# A minibinder against a Haladaptatus DUF7344 protein

The starting design is a 65-residue minibinder that lays its helices 1 and 3 against a DUF7344 domain-containing protein from Haladaptatus.

Target sequence: MKPVNTVHQPLSVDTACALLAHQHRRVILEHLQKTERGTATLSELTTSIQTQGDEIESAQQGRSVLLHQHLPKLADHGLIDYDHRSETVRYRDDSQIERLLELGRFYK

Starting binder: SLSESELFPRFFAKMLADKYGLSREEKNIIREEMLEIVKKIPLTPENMKEAMKEIEKEAKKLKAQ

On binder helix 1, L7 and F11 meet a hydrophobic patch that includes the target's L100 and L103, with F11 also reaching C17, L20 and G104. Helix 3 lies against the target's loop residues F106 and Y107, and the binder's K19 and E56 both hydrogen-bond to that tyrosine.

All structures and outcomes here are computed, and none has been checked by experiment. Each round makes one or two swaps in the working design, the best so far, and is compared with it.

## Helices 1 and 3 around the target's aromatic loop

Round 1 tries L16M/E56D, and the variant is predicted to bind about as well as the working design. Binder M16 touches target Y107 as the leucine does, and the shorter D56 keeps the hydrogen bond to it. Both swaps conserve their chemistry, and the starting design stays.

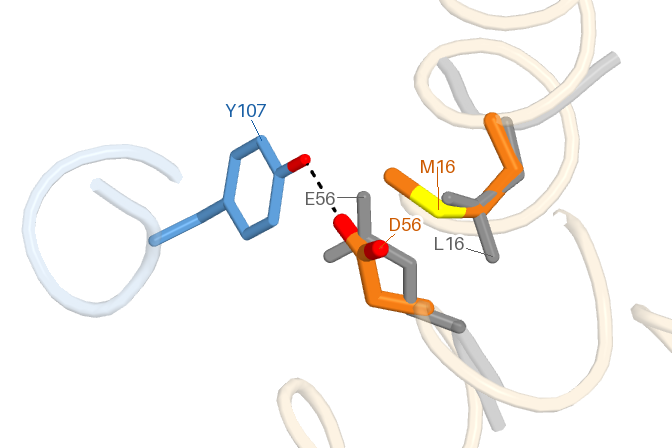
L16M/E56D beside target Y107, with old side chains gray, new ones orange and target residues blue. These views use one predicted model apiece and draw its polar contacts as dashes; a bond that most other predictions lack is treated as absent in the text.

In round 2, with F11K/M15I, the predicted interaction suffers badly. The variant has no reliable placement on the target, so there are no new contacts to read. Putting a charge where binder F11 meets the hydrophobic patch is a likely cause, though M15I may contribute.

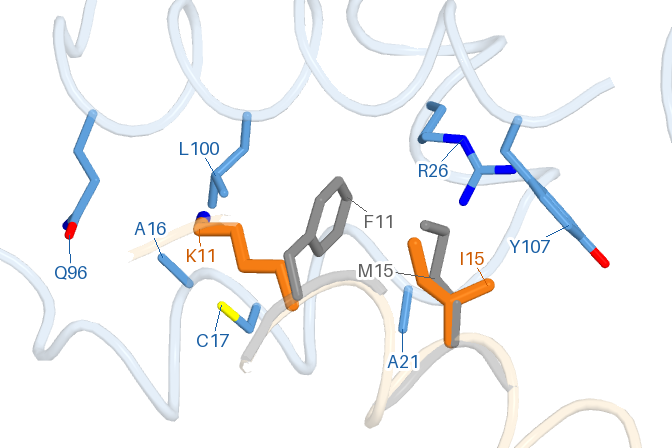
F11K/M15I laid onto the earlier pose, near target C17, A21, L100 and Y107.

Round 3's M48K leaves the design a much stronger binder in the prediction. Lysine lies against target F106 as methionine did, presumably using its hydrocarbon stem while offering a polar tip. Binder F8 and F12 gain contact with F106, and L7 with target R99, while M15 leaves target A21 and P45 leaves F106. The benefit may come from this wider resettling. M48K enters the working design.

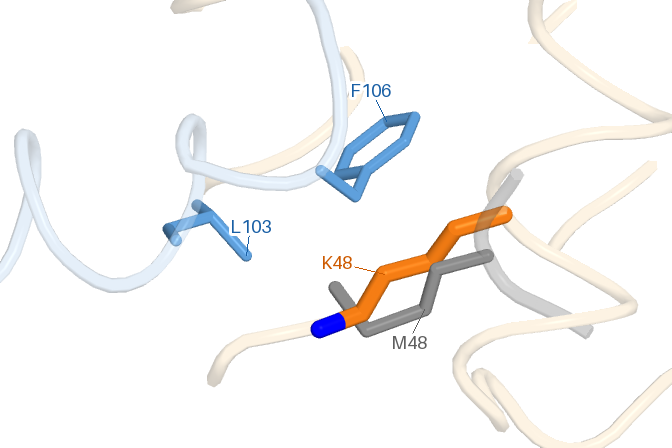
M48K with target L103 and F106.

What F12Y/K48Y does in round 4 is sharply reduce predicted binding. Binder F12 touches target L103, G104, F106 and Y107, but Y12 keeps only Y107. Y48 still meets F106, although binder F8 and K49 lose it. The added hydroxyl at 12 may fit poorly, or losing the lysine may be costly; the pair is dropped.

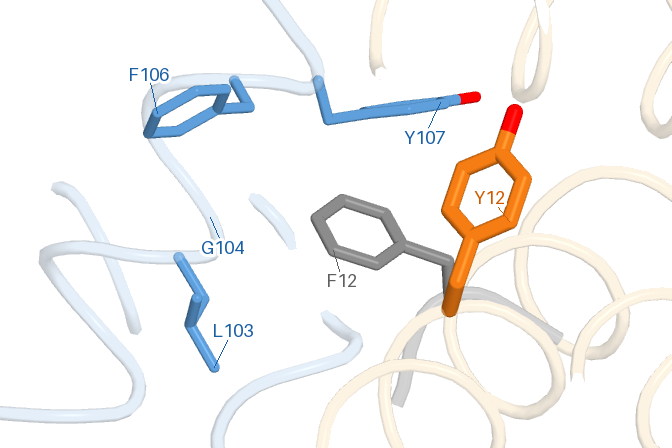
F12Y with target L103, G104, F106 and Y107.

## The N-terminal end and the face of helix 1

Round 5 tests E4K, which the calculation places far below the working design. Binder E4 rests against target L103, near R99, whereas the lysine variant finds no dependable pose. Repulsion between the new positive charge and that arginine is a reasonable inference.

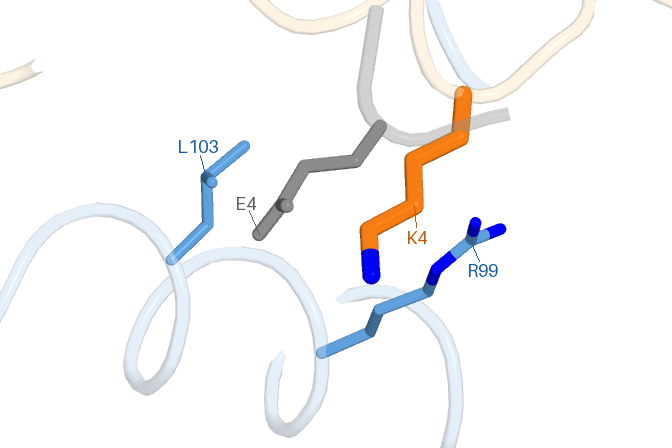
E4K laid onto the earlier pose, near target R99 and L103.

Round 6 brings E4Y/F12M, an equally effective binder by prediction. Y4 spreads over target R99, E102 and L103 and hydrogen-bonds to E102, while M12 keeps only F106 of the phenylalanine's partners. Gains and losses may cancel, and neither swap is kept. Position 4 evidently can do without a negative charge in this setting.

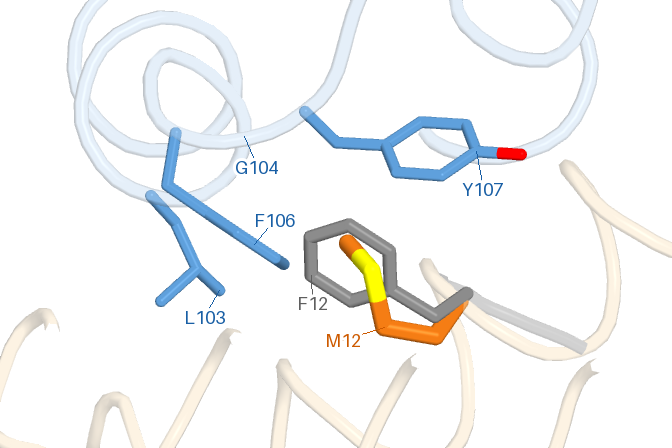
F12M with target L103, G104, F106 and Y107.

With L2I/F11I in round 7, the modelled interaction suffers greatly, and the binder sits differently. Its residue 2 abandons target V13 and the backbone hydrogen bond to R99, turning up at A21 and Y107. I11 keeps target C17 but trades L20 and L100 for V13, A16, L103 and F106. Isoleucine branches close to the backbone and may fit the original arrangement poorly at either site.

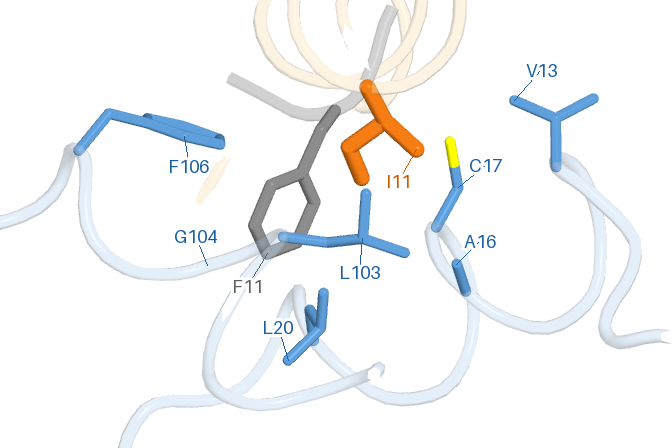
F11I with target V13, A16, C17, L20, L103 and F106.

In round 8, F12Y/K14L leaves a far weaker predicted binder. No trustworthy pose emerges to show what replaces the contacts of binder F12 with the aromatic loop or of K14 with target C17. F12Y has now appeared in two large losses, which casts suspicion on its hydroxyl, but each time it has a companion.

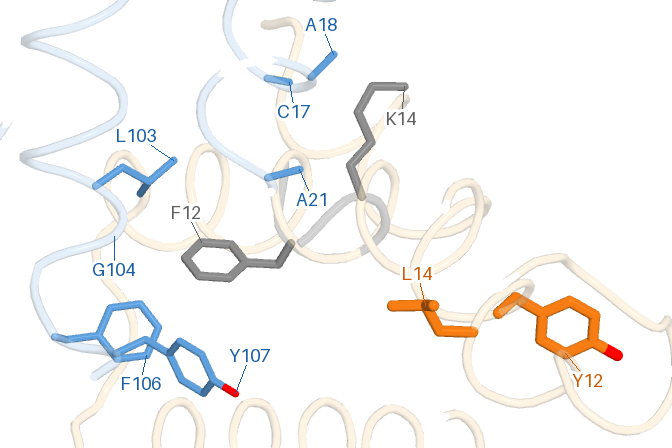
F12Y/K14L laid onto the earlier pose, near target C17, A18, F106 and Y107.

Round 9 pairs E4D/F12M, and the effect is to boost predicted binding. D4 keeps target L103 and adds a salt bridge with R99. M12 again touches only F106, and binder K48 gains a hydrogen bond to the backbone of target L103. This variant differs from round 6 only at position 4, so aspartate appears preferable to tyrosine there, plausibly through charge pairing. Both swaps are carried forward.

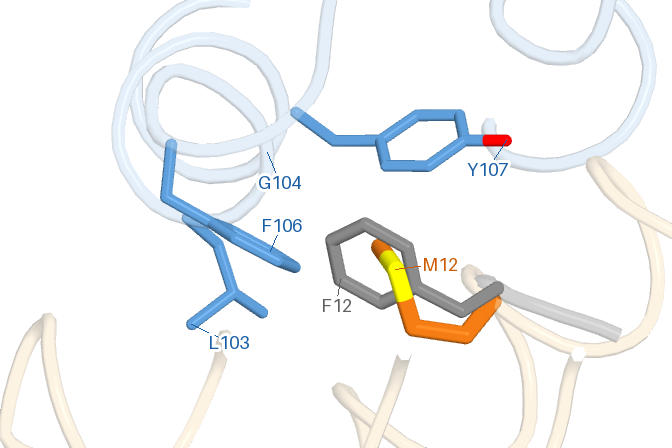
F12M against target F106, with L103, G104 and Y107 nearby.

## Helix 1 near target A21 and R26

The computed ranking puts round 10's M15L/D18K level with the working design. Binder L15 touches target R26 and Y107 just as methionine does. K18 keeps target A21 and extends to H22, so reversing this charge seems tolerable, at least alongside M15L. The working design is unchanged.

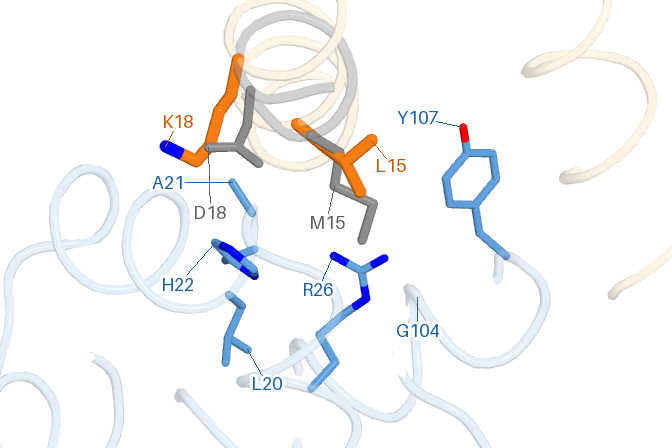
M15L/D18K with target A21, H22, R26 and Y107.

Round 11 tries M15S, and this variant is predicted to be a much weaker binder. Serine only grazes target L20, A21 and R26, and the contact with Y107 is gone. Since the swap comes alone, the loss belongs to position 15, where a small polar side chain probably leaves too much space unfilled.

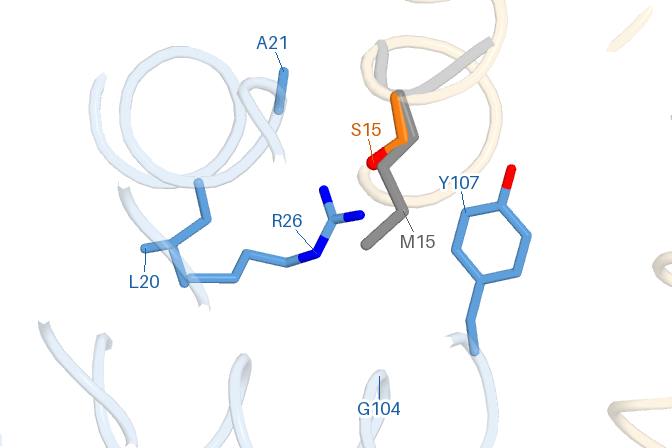
M15S with target L20, A21, R26 and Y107.

With K14A/M15V in round 12, the predicted interaction benefits. Binder A14 keeps target C17 while giving up the lysine's contacts with target D14 and A18. V15 still reaches target R26 and Y107, so a compact hydrophobic group suffices where serine does not. Replacing long, flexible side chains may lower the cost of ordering them, but the contacts reveal no clear gain and neither swap is isolated. Both join the working design.

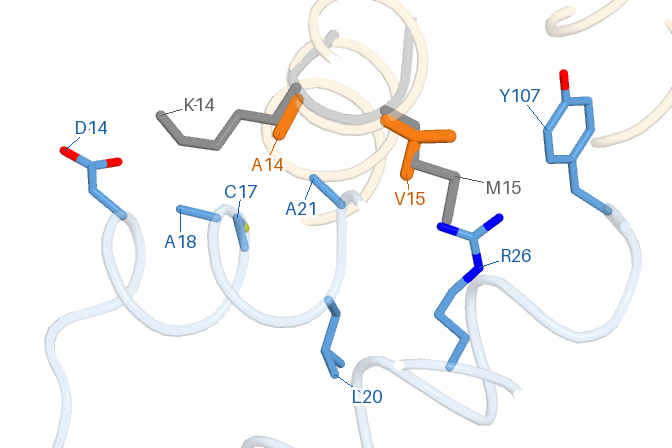
K14A/M15V with target D14, C17, A18, R26 and Y107.

## The hydrophobic patch and its rim

Round 13's F11L/P45E leaves an equally good binder, as modelled. L11 preserves the phenylalanine's contacts with target C17, L20 and L100, suggesting that hydrophobic bulk of a suitable shape matters more than an aromatic ring. Binder P45 has no steady contact, and E45 merely brushes target F106. The pair is not adopted.

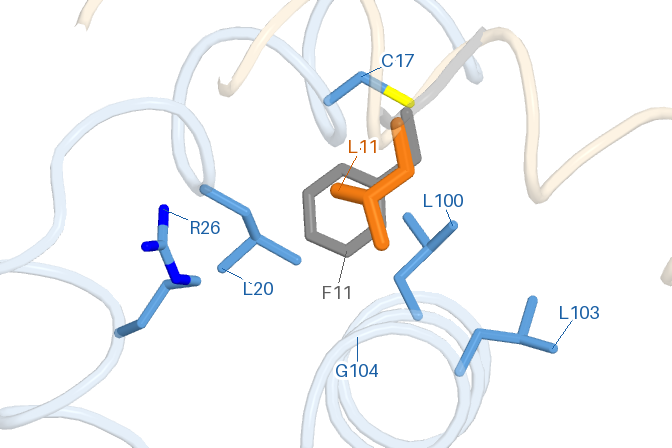
F11L with target C17, L20, L100 and L103.

What D18N does in round 14 is leave predicted binding about as it was. Binder N18 stays against target A21 but loses H22. Neither the negative charge nor that histidine contact seems essential, and the working design keeps D18.

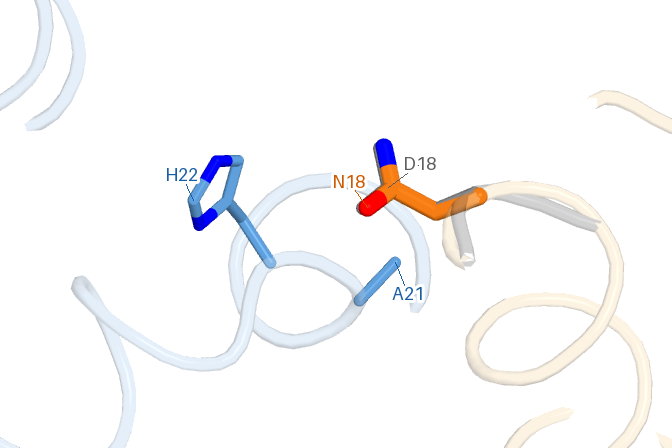
D18N with target A21 and H22.

Round 15 tests F8L/F11L, which is computed to rank alongside the working design. Binder L8 keeps target F106 and adds L103, while L11 again holds C17, L20 and L100. Leucine appears able to stand in for both rings, but with no predicted advantage the phenylalanines stay.

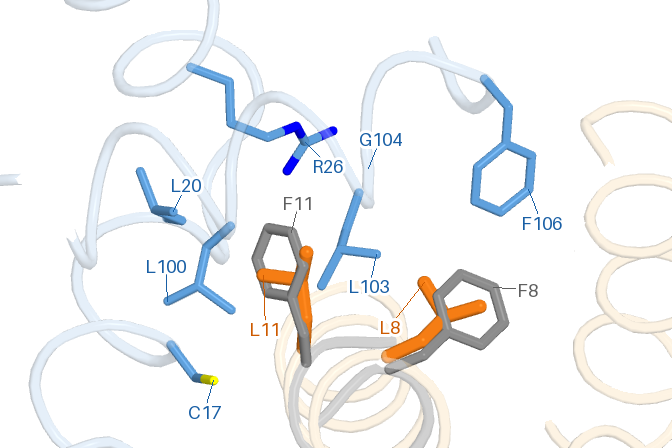
F8L/F11L with target C17, L20, L100, L103 and F106.

In round 16, L2Y/L7M gives a variant expected to bind far more weakly. Y2 still touches target V13, but the backbone hydrogen bond to R99 is lost. M7 leaves target R99, L100 and L103 for C17. The two leucines probably help seat this end of the binder, though their separate roles remain unresolved.

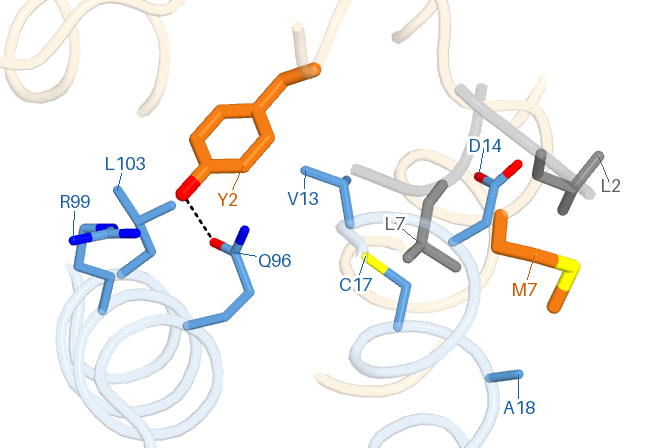
L2Y/L7M with the old binder laid onto the new pose, near target V13, C17, R99 and L103.

Round 17 introduces D18W, and the predicted interaction suffers heavily. The aspartate sits by target A21 and H22, but the tryptophan variant cannot be placed with any certainty. With asparagine and lysine tolerated here, the large, rigid, mostly nonpolar ring is a likelier problem than the lost charge.

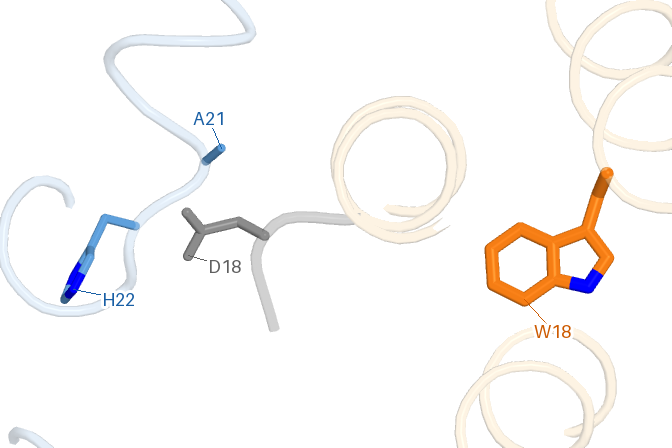
D18W laid onto the earlier pose, near target A21 and H22.

## Helix 3 against the target

Round 18's K48E/E56L leaves a far weaker binder in the prediction. E48 forms a salt bridge with target R99 but gives up the lysine's contact with F106 and its hydrogen bond to the L103 backbone. L56 touches target Y107 but cannot hydrogen-bond to it. Binder L2 also loses its bond to R99, and F8 leaves F106. One new salt bridge apparently cannot offset these losses, and the pair is dropped.

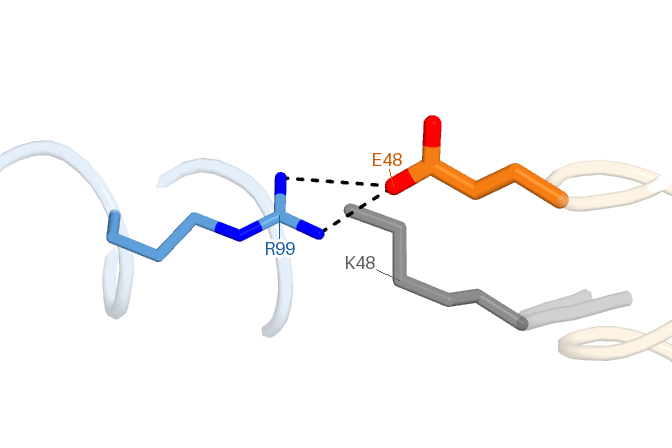
K48E and target R99, with the old binder laid onto the new pose.

## The resulting interface

The best design overall is the one from round 12, carrying E4D/F12M/K14A/M15V/M48K. It is predicted to bind far better than the start, with a confidently modelled interface.

Final binder: SLSDSELFPRFMAAVLADKYGLSREEKNIIREEMLEIVKKIPLTPENKKEAMKEIEKEAKKLKAQ

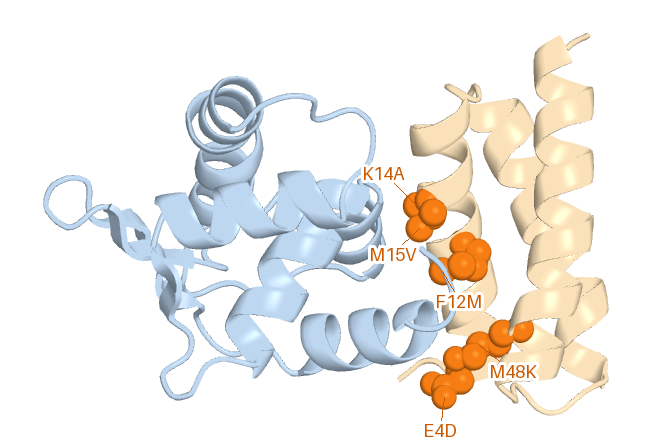
The whole final complex, with the target pale blue, the binder pale orange and side chains that differ from the start as orange spheres.

Against this target, the predictions favor a hydrophobic face on binder helix 1. That means leucine at 2 and 7 for the target's V13, L100 and L103, and phenylalanine or leucine at 11 for its C17, L20 and L100. Binder position 15 takes valine, leucine or methionine against target R26 and Y107, and alanine is enough at 14. Target F106 is best covered by phenylalanine or leucine at binder position 8 and methionine at 12, together with K49 and M52.

Around this core, the predictions favor aspartate at binder position 4 facing target R99, and lysine at 48, the clearest single gain, beside target F106 and the L103 backbone. The best design also keeps K19 and an acid at 56 hydrogen-bonded to target Y107. Binder position 18 accepts several polar side chains.

The clearest things to avoid in the binder are lysine at 4, serine at 15 and tryptophan at 18, each a large predicted loss on its own. Lysine or isoleucine at 11, tyrosine at 12, replacements for the leucines at 2 and 7, and tyrosine or glutamate at 48 also look risky, although that evidence comes only from paired swaps.